User: The target is a peptidase inhibitor I78 family protein from Paracoccus, and the starting design is a 91-residue minibinder.

Target: MQKFNRATAFALPGLLLTLAACATTNYTVSSQSCDLRRHQALVGQNVGGITLPPTLRRQEVPFGSSPSMANDPSRLTMFVDVKGWIVQVACG

Starting design: SNHHHDHLFRHLMQMTPEQIDRLMRGKAQDYKDDIENAKSERDRRRKEREFREFHRDLKDFYRKHARTRSQKRKLRLAIRIFKRLMKKTIG

Computed backbone of the complex, before any changes:
Amino acid sequence: MQKFNRATAFALPGLLLTLAACATTNYTVSSQSCDLRRHQALVGQNVGGITLPPTLRRQEVPFGSSPSMANDPSRLTMFVDVKGWIVQVACG
Amino acid sequence: SNHHHDHLFRHLMQMTPEQIDRLMRGKAQDYKDDIENAKSERDRRRKEREFREFHRDLKDFYRKHARTRSQKRKLRLAIRIFKRLMKKTIG
Repeated sequence: MQKFNRATAFALPGLLLTLAACATTNYTVSSQSCDLRRHQALVGQNVGGITLPPTLRRQEVPFGSSPSMANDPSRLTMFVDVKGWIVQVACG
Repeated sequence: SNHHHDHLFRHLMQMTPEQIDRLMRGKAQDYKDDIENAKSERDRRRKEREFREFHRDLKDFYRKHARTRSQKRKLRLAIRIFKRLMKKTIG
């Protein structure tokens, strides 16, 4: 078990975590479960340009497909075109 | 008609003006990037044709499928936004 911690190593990880926390608080939609009214704001955005809470269950499916819906009203389903544009959203 | 984009165009009639604006800007940017990244003059001309074809297909969809006042308003908005951005890129 290594007990020696370099001061620079502790300082660097702590500083980076602090900056990352400040940089990652801007969610495109902050809901932690699928909310069809709020998640409509994603339509017209690109999946590469949005940030969603890590606790939000979600999937991306090809627009025009008929995905298996797991009867999970808290899961966000995003229907995306081949370039990643969100065309439609659903809960399930 | 071109069924390639019909599913997308049908969904434009269910979007808000803000959603339509974002999506038309995104599609126009995709074509702009394709033109800028073309590896030959022939490829560039092909990408420019595809850009113009998207606009033409959207207008054709409007003519064939827009029935209600709301549908017409939404598709005219999409056409106007896309045309402006297309002209900015390729004239």

How does the design sit on the target?

Expert: All the structures and binding outcomes discussed here are computed, and none is measured. The binder meets the target with two helices. On the first, its H7, L8 and H11 lie against a patch formed by target F63, G64, V87 and Q88. In the connecting loop, binder M15 touches target V43 and V87.

On the second helix, binder Q19 and R22 hydrogen bond to the target backbone at Q40, A41 and V43. Binder L23 and D30 meet target W85, while binder K27 and D34 form salt bridges with target D81 and K83, respectively.

User: What does H to D at position 4 of the binder do?

Expert: Predicted affinity is about the same. Neither side chain keeps a steady contact with the target here, so the starting design remains the running best.

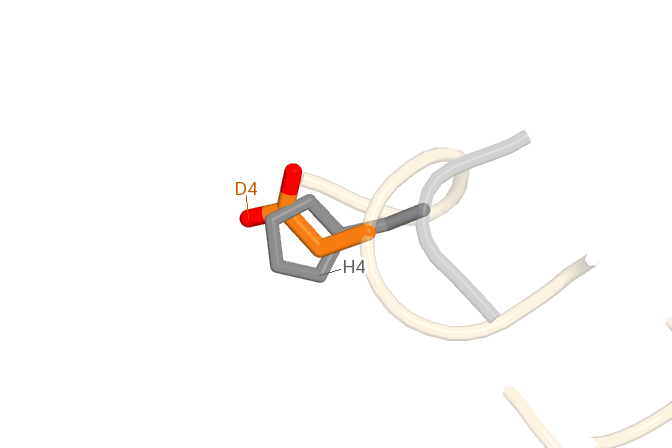
H to D at position 4, with the old side chain gray and the new one orange; target residues, blue in close-ups, are too distant to appear here. The close-ups each come from a single predicted structure, whose polar contacts are dashed; the text goes by what most predictions agree on, which may be fewer bonds.

User: And L to V at position 8?

Expert: The modelled interface improves greatly. Leucine touches target V87, while valine touches both V87 and D81. Elsewhere, binder K27 gains contact with target W85, while binder H11 loses target F63 and binder D30 loses target K83. The smaller side chain may let the helices settle more snugly. This candidate becomes the running best.

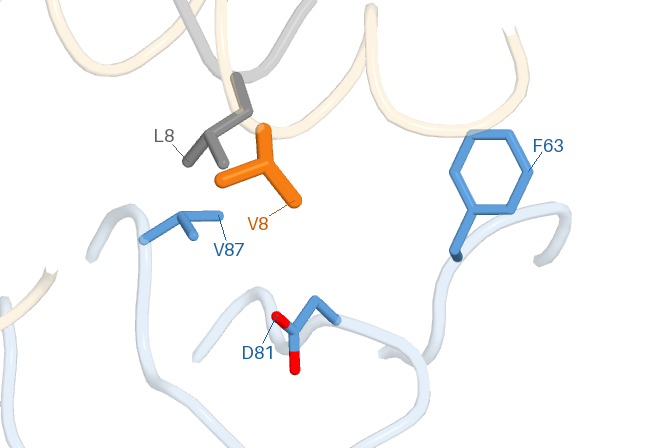
L to V at position 8, with target F63, D81 and V87.

User: What about D to L at position 30?

Expert: Predicted affinity is far lower. Aspartate lies against target W85 and hydrogen bonds to it, whereas the leucine candidate cannot be placed with confidence. Leucine cannot accept a hydrogen bond from the tryptophan ring, which is a plausible cause.

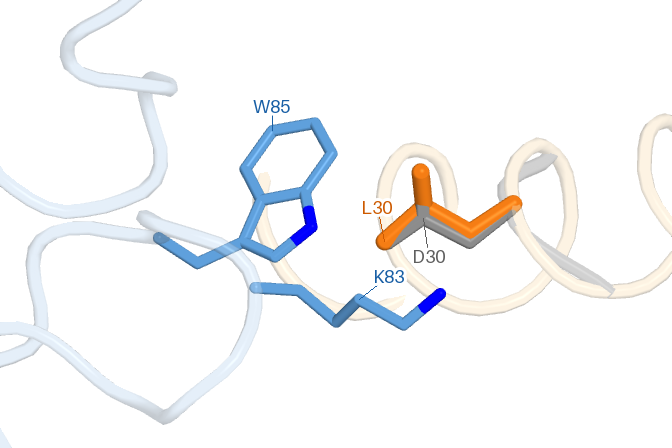
D to L at position 30, overlaid on the earlier pose, with target K83 and W85.

User: How does R to N at position 22 fare?

Expert: The modelled interface deteriorates sharply. Arginine hydrogen bonds to the backbone of target A41 and V43 and touches G44; asparagine keeps only the G44 contact. Although polar, it is probably too short to reach those backbone groups.

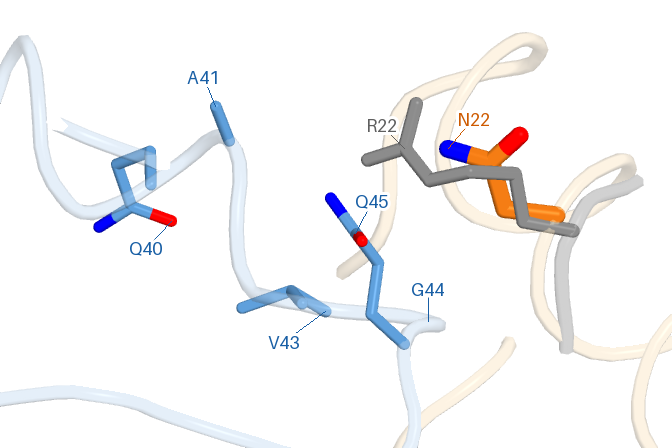
R to N at position 22, with target Q40, A41, V43, G44 and Q45.

User: What happens with H to D at position 4 now that the binder has V8?

Expert: This time predicted affinity is higher. Histidine only grazes target F63, whereas aspartate rests against target V82 and hydrogen bonds to its backbone. Binder H11 also gains a hydrogen bond to target Q88. These gains seem to outweigh the like charge of nearby target D81, and they show how a substitution's effect can depend on the rest of the design. The running best now carries D4 and V8.

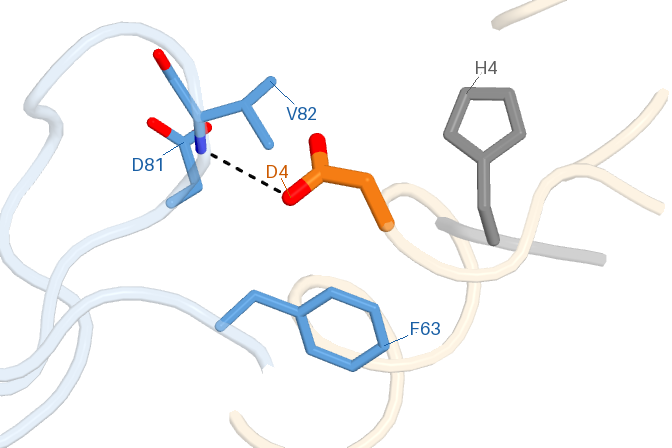
H to D at position 4, with target F63, D81 and V82.

User: And Q to V at position 19?

Expert: Predicted affinity is much lower. Glutamine hydrogen bonds to both the backbone and side chain of target Q40 and leans on target V43. With valine, no reliable binding arrangement emerges, possibly because its short, nonpolar side chain cannot replace those bonds.

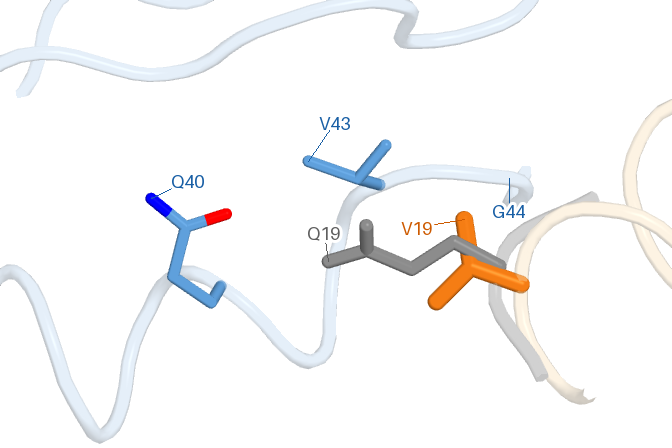
Q to V at position 19, with target Q40, V43 and G44.

User: What does D to T at position 30 do?

Expert: The modelled interface deteriorates severely. Aspartate's hold on target W85 gives way to an uncertain placement of the binder. Threonine can hydrogen bond, so polarity alone seems insufficient. Like leucine, it lacks the carboxylate that appears to suit this spot.

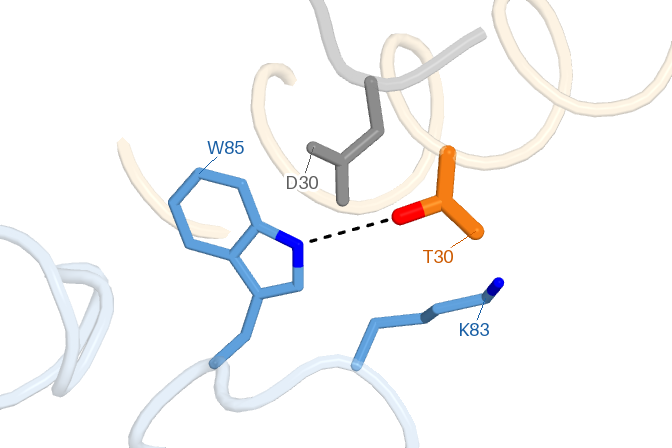
D to T at position 30, with target K83 and W85.

User: How about D to R at position 4?

Expert: Predicted affinity is lower. Arginine finds no lasting partner, so the contacts with target V82 disappear, as does the hydrogen bond from binder H11 to target Q88. A positive charge might seem a natural match for target D81, but no salt bridge forms. The running best keeps D4.

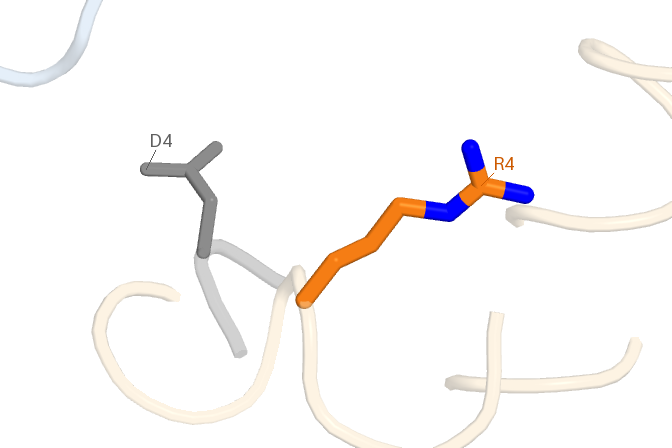
D to R at position 4, with the old binder overlaid on the new pose and no target residue near enough to draw.

User: What comes of K to L at position 27?

Expert: This candidate has far lower predicted affinity. Lysine forms a salt bridge with target D81 and lies against target W85. Leucine offers a nonpolar surface but no charge, which may be part of why the binder has no well-defined position on the target.

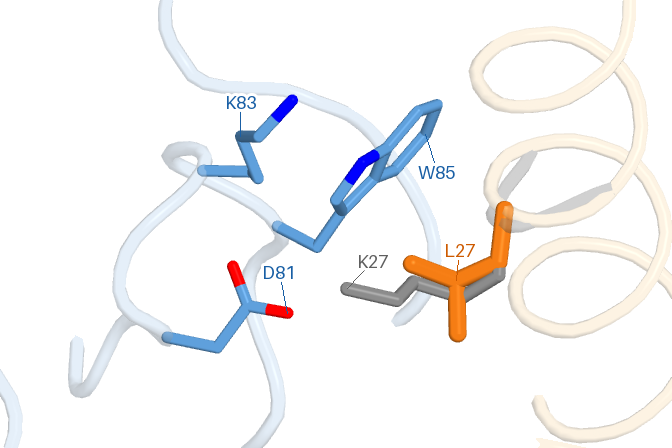
K to L at position 27, overlaid on the earlier pose, with target D81, K83 and W85.

User: And H to A at position 11?

Expert: The modelled interface deteriorates. Histidine covers target V87 and Q88 and hydrogen bonds to Q88, while alanine touches only target F63. The losses spread: binder V8 leaves target D81, binder Q19 loses its bond to the side chain of target Q40, and binder L23 leaves target G44. This suggests that histidine helps position both helices.

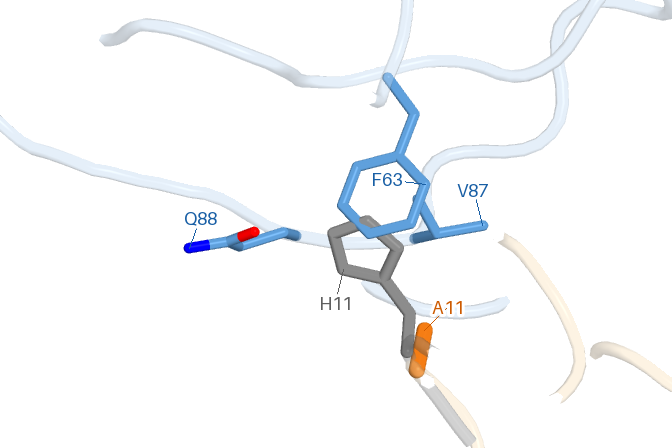
H to A at position 11, with target F63, V87 and Q88.

User: What about H to F at position 11?

Expert: Predicted affinity is lower than for the running best. Phenylalanine preserves the packing against target V87 and Q88 but cannot make the hydrogen bond, and binder L23 again loses target G44. Together with the alanine result, this implies that histidine's polar nitrogens matter in a way bulk cannot replace.

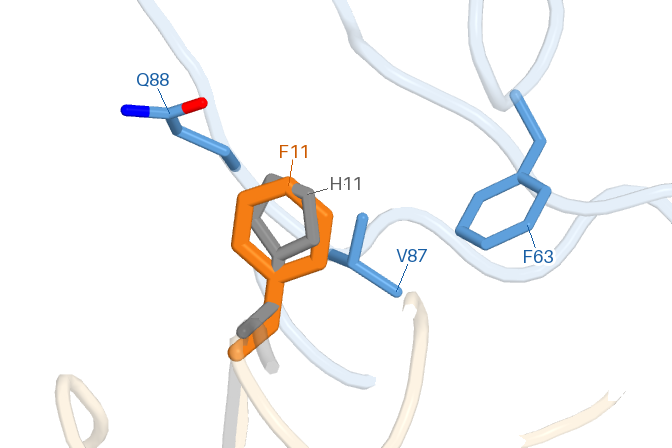
H to F at position 11, with target F63, V87 and Q88.

User: How does K to Q at position 27 fare?

Expert: The modelled interface deteriorates greatly. Where lysine engages target D81 and W85, glutamine leaves the binder without a dependable placement. It is fairly long and polar but neutral, so the missing salt bridge is a likely contributor.

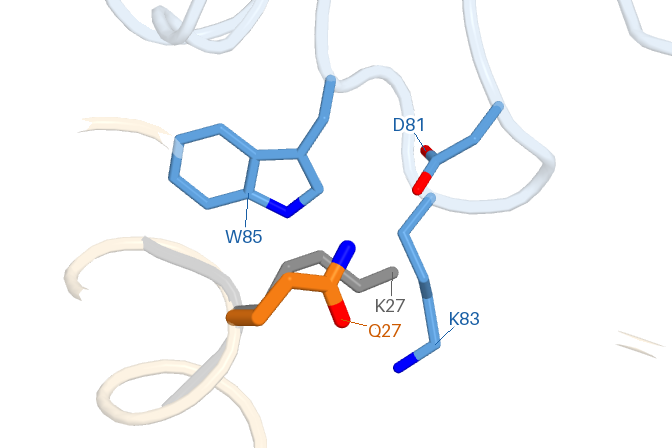
K to Q at position 27, overlaid on the earlier pose, with target D81, K83 and W85.

User: And K to R at position 27?

Expert: Predicted affinity is again far lower. Arginine retains the positive charge, yet the complex is too uncertain to assign it contacts, so charge cannot be the whole explanation. Perhaps lysine's slim chain and compact charged tip fit between target W85 and D81 in a way that leucine, glutamine and the broader arginine cannot. The running best keeps K27.

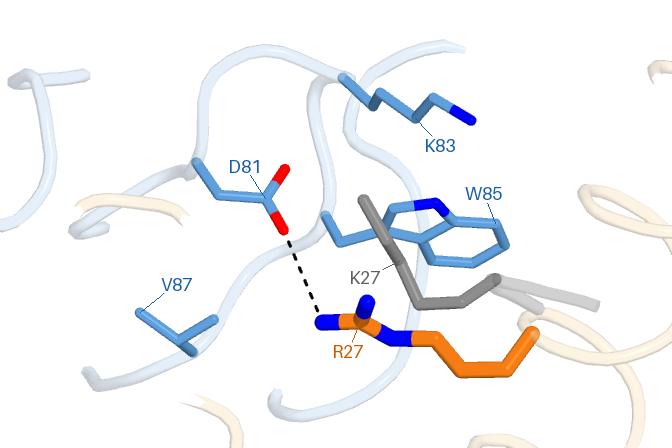
K to R at position 27, with target D81, K83, W85 and V87.

User: What does V to H at position 8 do?

Expert: The modelled interface deteriorates by a wide margin. Valine's contact with target D81 is replaced by one with target F63, which binder H11 now touches too. Histidine and leucine are both larger than valine and both fare much worse, which points to limited room here.

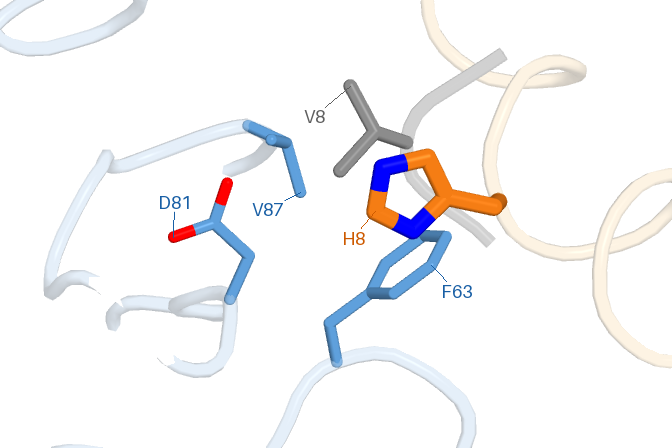
V to H at position 8, with target F63, D81 and V87.

User: How about H to Y at position 7?

Expert: Predicted affinity is higher. Histidine touches only target F63, while tyrosine keeps that contact and extends to target D81 and V87. Its larger aromatic side chain probably covers this patch more fully. Y7 joins D4 and V8 in the running best.

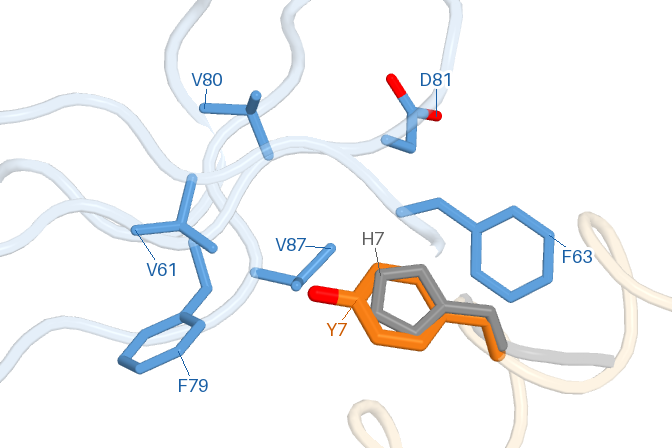
H to Y at position 7, with target V61, F63, F79, V80, D81 and V87.

User: What happens with H to P at position 3?

Expert: The modelled interface is essentially as good as before. Histidine rests on target F63 and proline only brushes it, so this contact seems to add little. Proline is also often tolerated near the start of a helix. The running best retains H3.

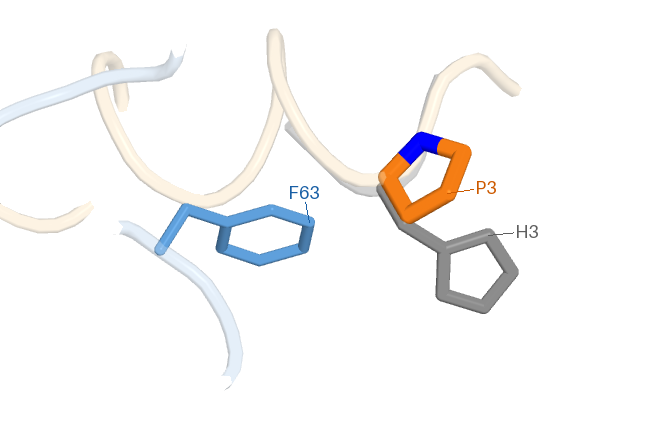
H to P at position 3, with target F63.

User: And S to G at position 40?

Expert: Predicted affinity hardly changes. This position lies in a binder loop, where neither serine nor glycine makes sustained contact with the target. The substitution is not carried forward.

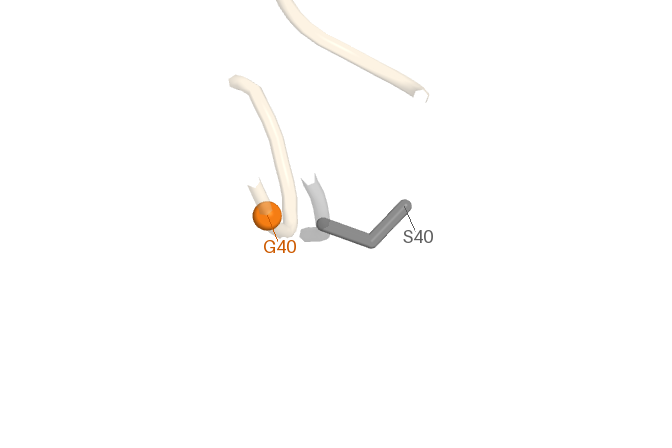
S to G at position 40, with no target residue near enough to draw.

User: Which design is best overall?

Expert: It is the candidate combining H to D at position 4, H to Y at position 7 and L to V at position 8. Its predicted affinity is far higher than that of the starting design, and its interface is modelled with confidence.

Final design: SNHDHDYVFRHLMQMTPEQIDRLMRGKAQDYKDDIENAKSERDRRRKEREFREFHRDLKDFYRKHARTRSQKRKLRLAIRIFKRLMKKTIG

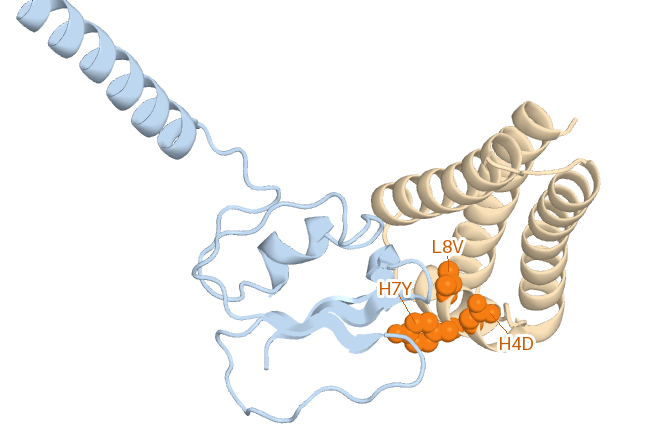
The whole final complex, with the target pale blue, the binder pale orange and the side chains that differ from the start as orange spheres.

User: What does this target want from a binder?

Expert: On the binder's first helix, the predictions favor a close fit to the patch around target F63, D81 and V87, with a large aromatic tyrosine at position 7 and a small valine at position 8. Histidine at position 11 supplies both packing and a hydrogen bond to target Q88. Aspartate is favored at position 4 once V8 is present. In the final design it touches target F63 and V82 without the earlier backbone hydrogen bond, so that bond may not be essential.

On the second helix, the predictions favor specific polar side chains: glutamine at position 19 for target Q40, arginine at 22 for the backbone of target A41 and V43, lysine at 27 for target D81 and W85, and aspartate at 30 for target W85. Binder M15 and L23 add nonpolar packing, though no candidate tests them, while positions 3 and 40 tolerate the substitutions tried.

The predictions argue against larger side chains at position 8, arginine at 4, loss of hydrogen bonding at 11, and shorter side chains at 19 or 22. They also disfavor replacing binder K27 or D30, where even keeping the charge at 27 or the polarity at 30 is not enough to preserve the modelled interface.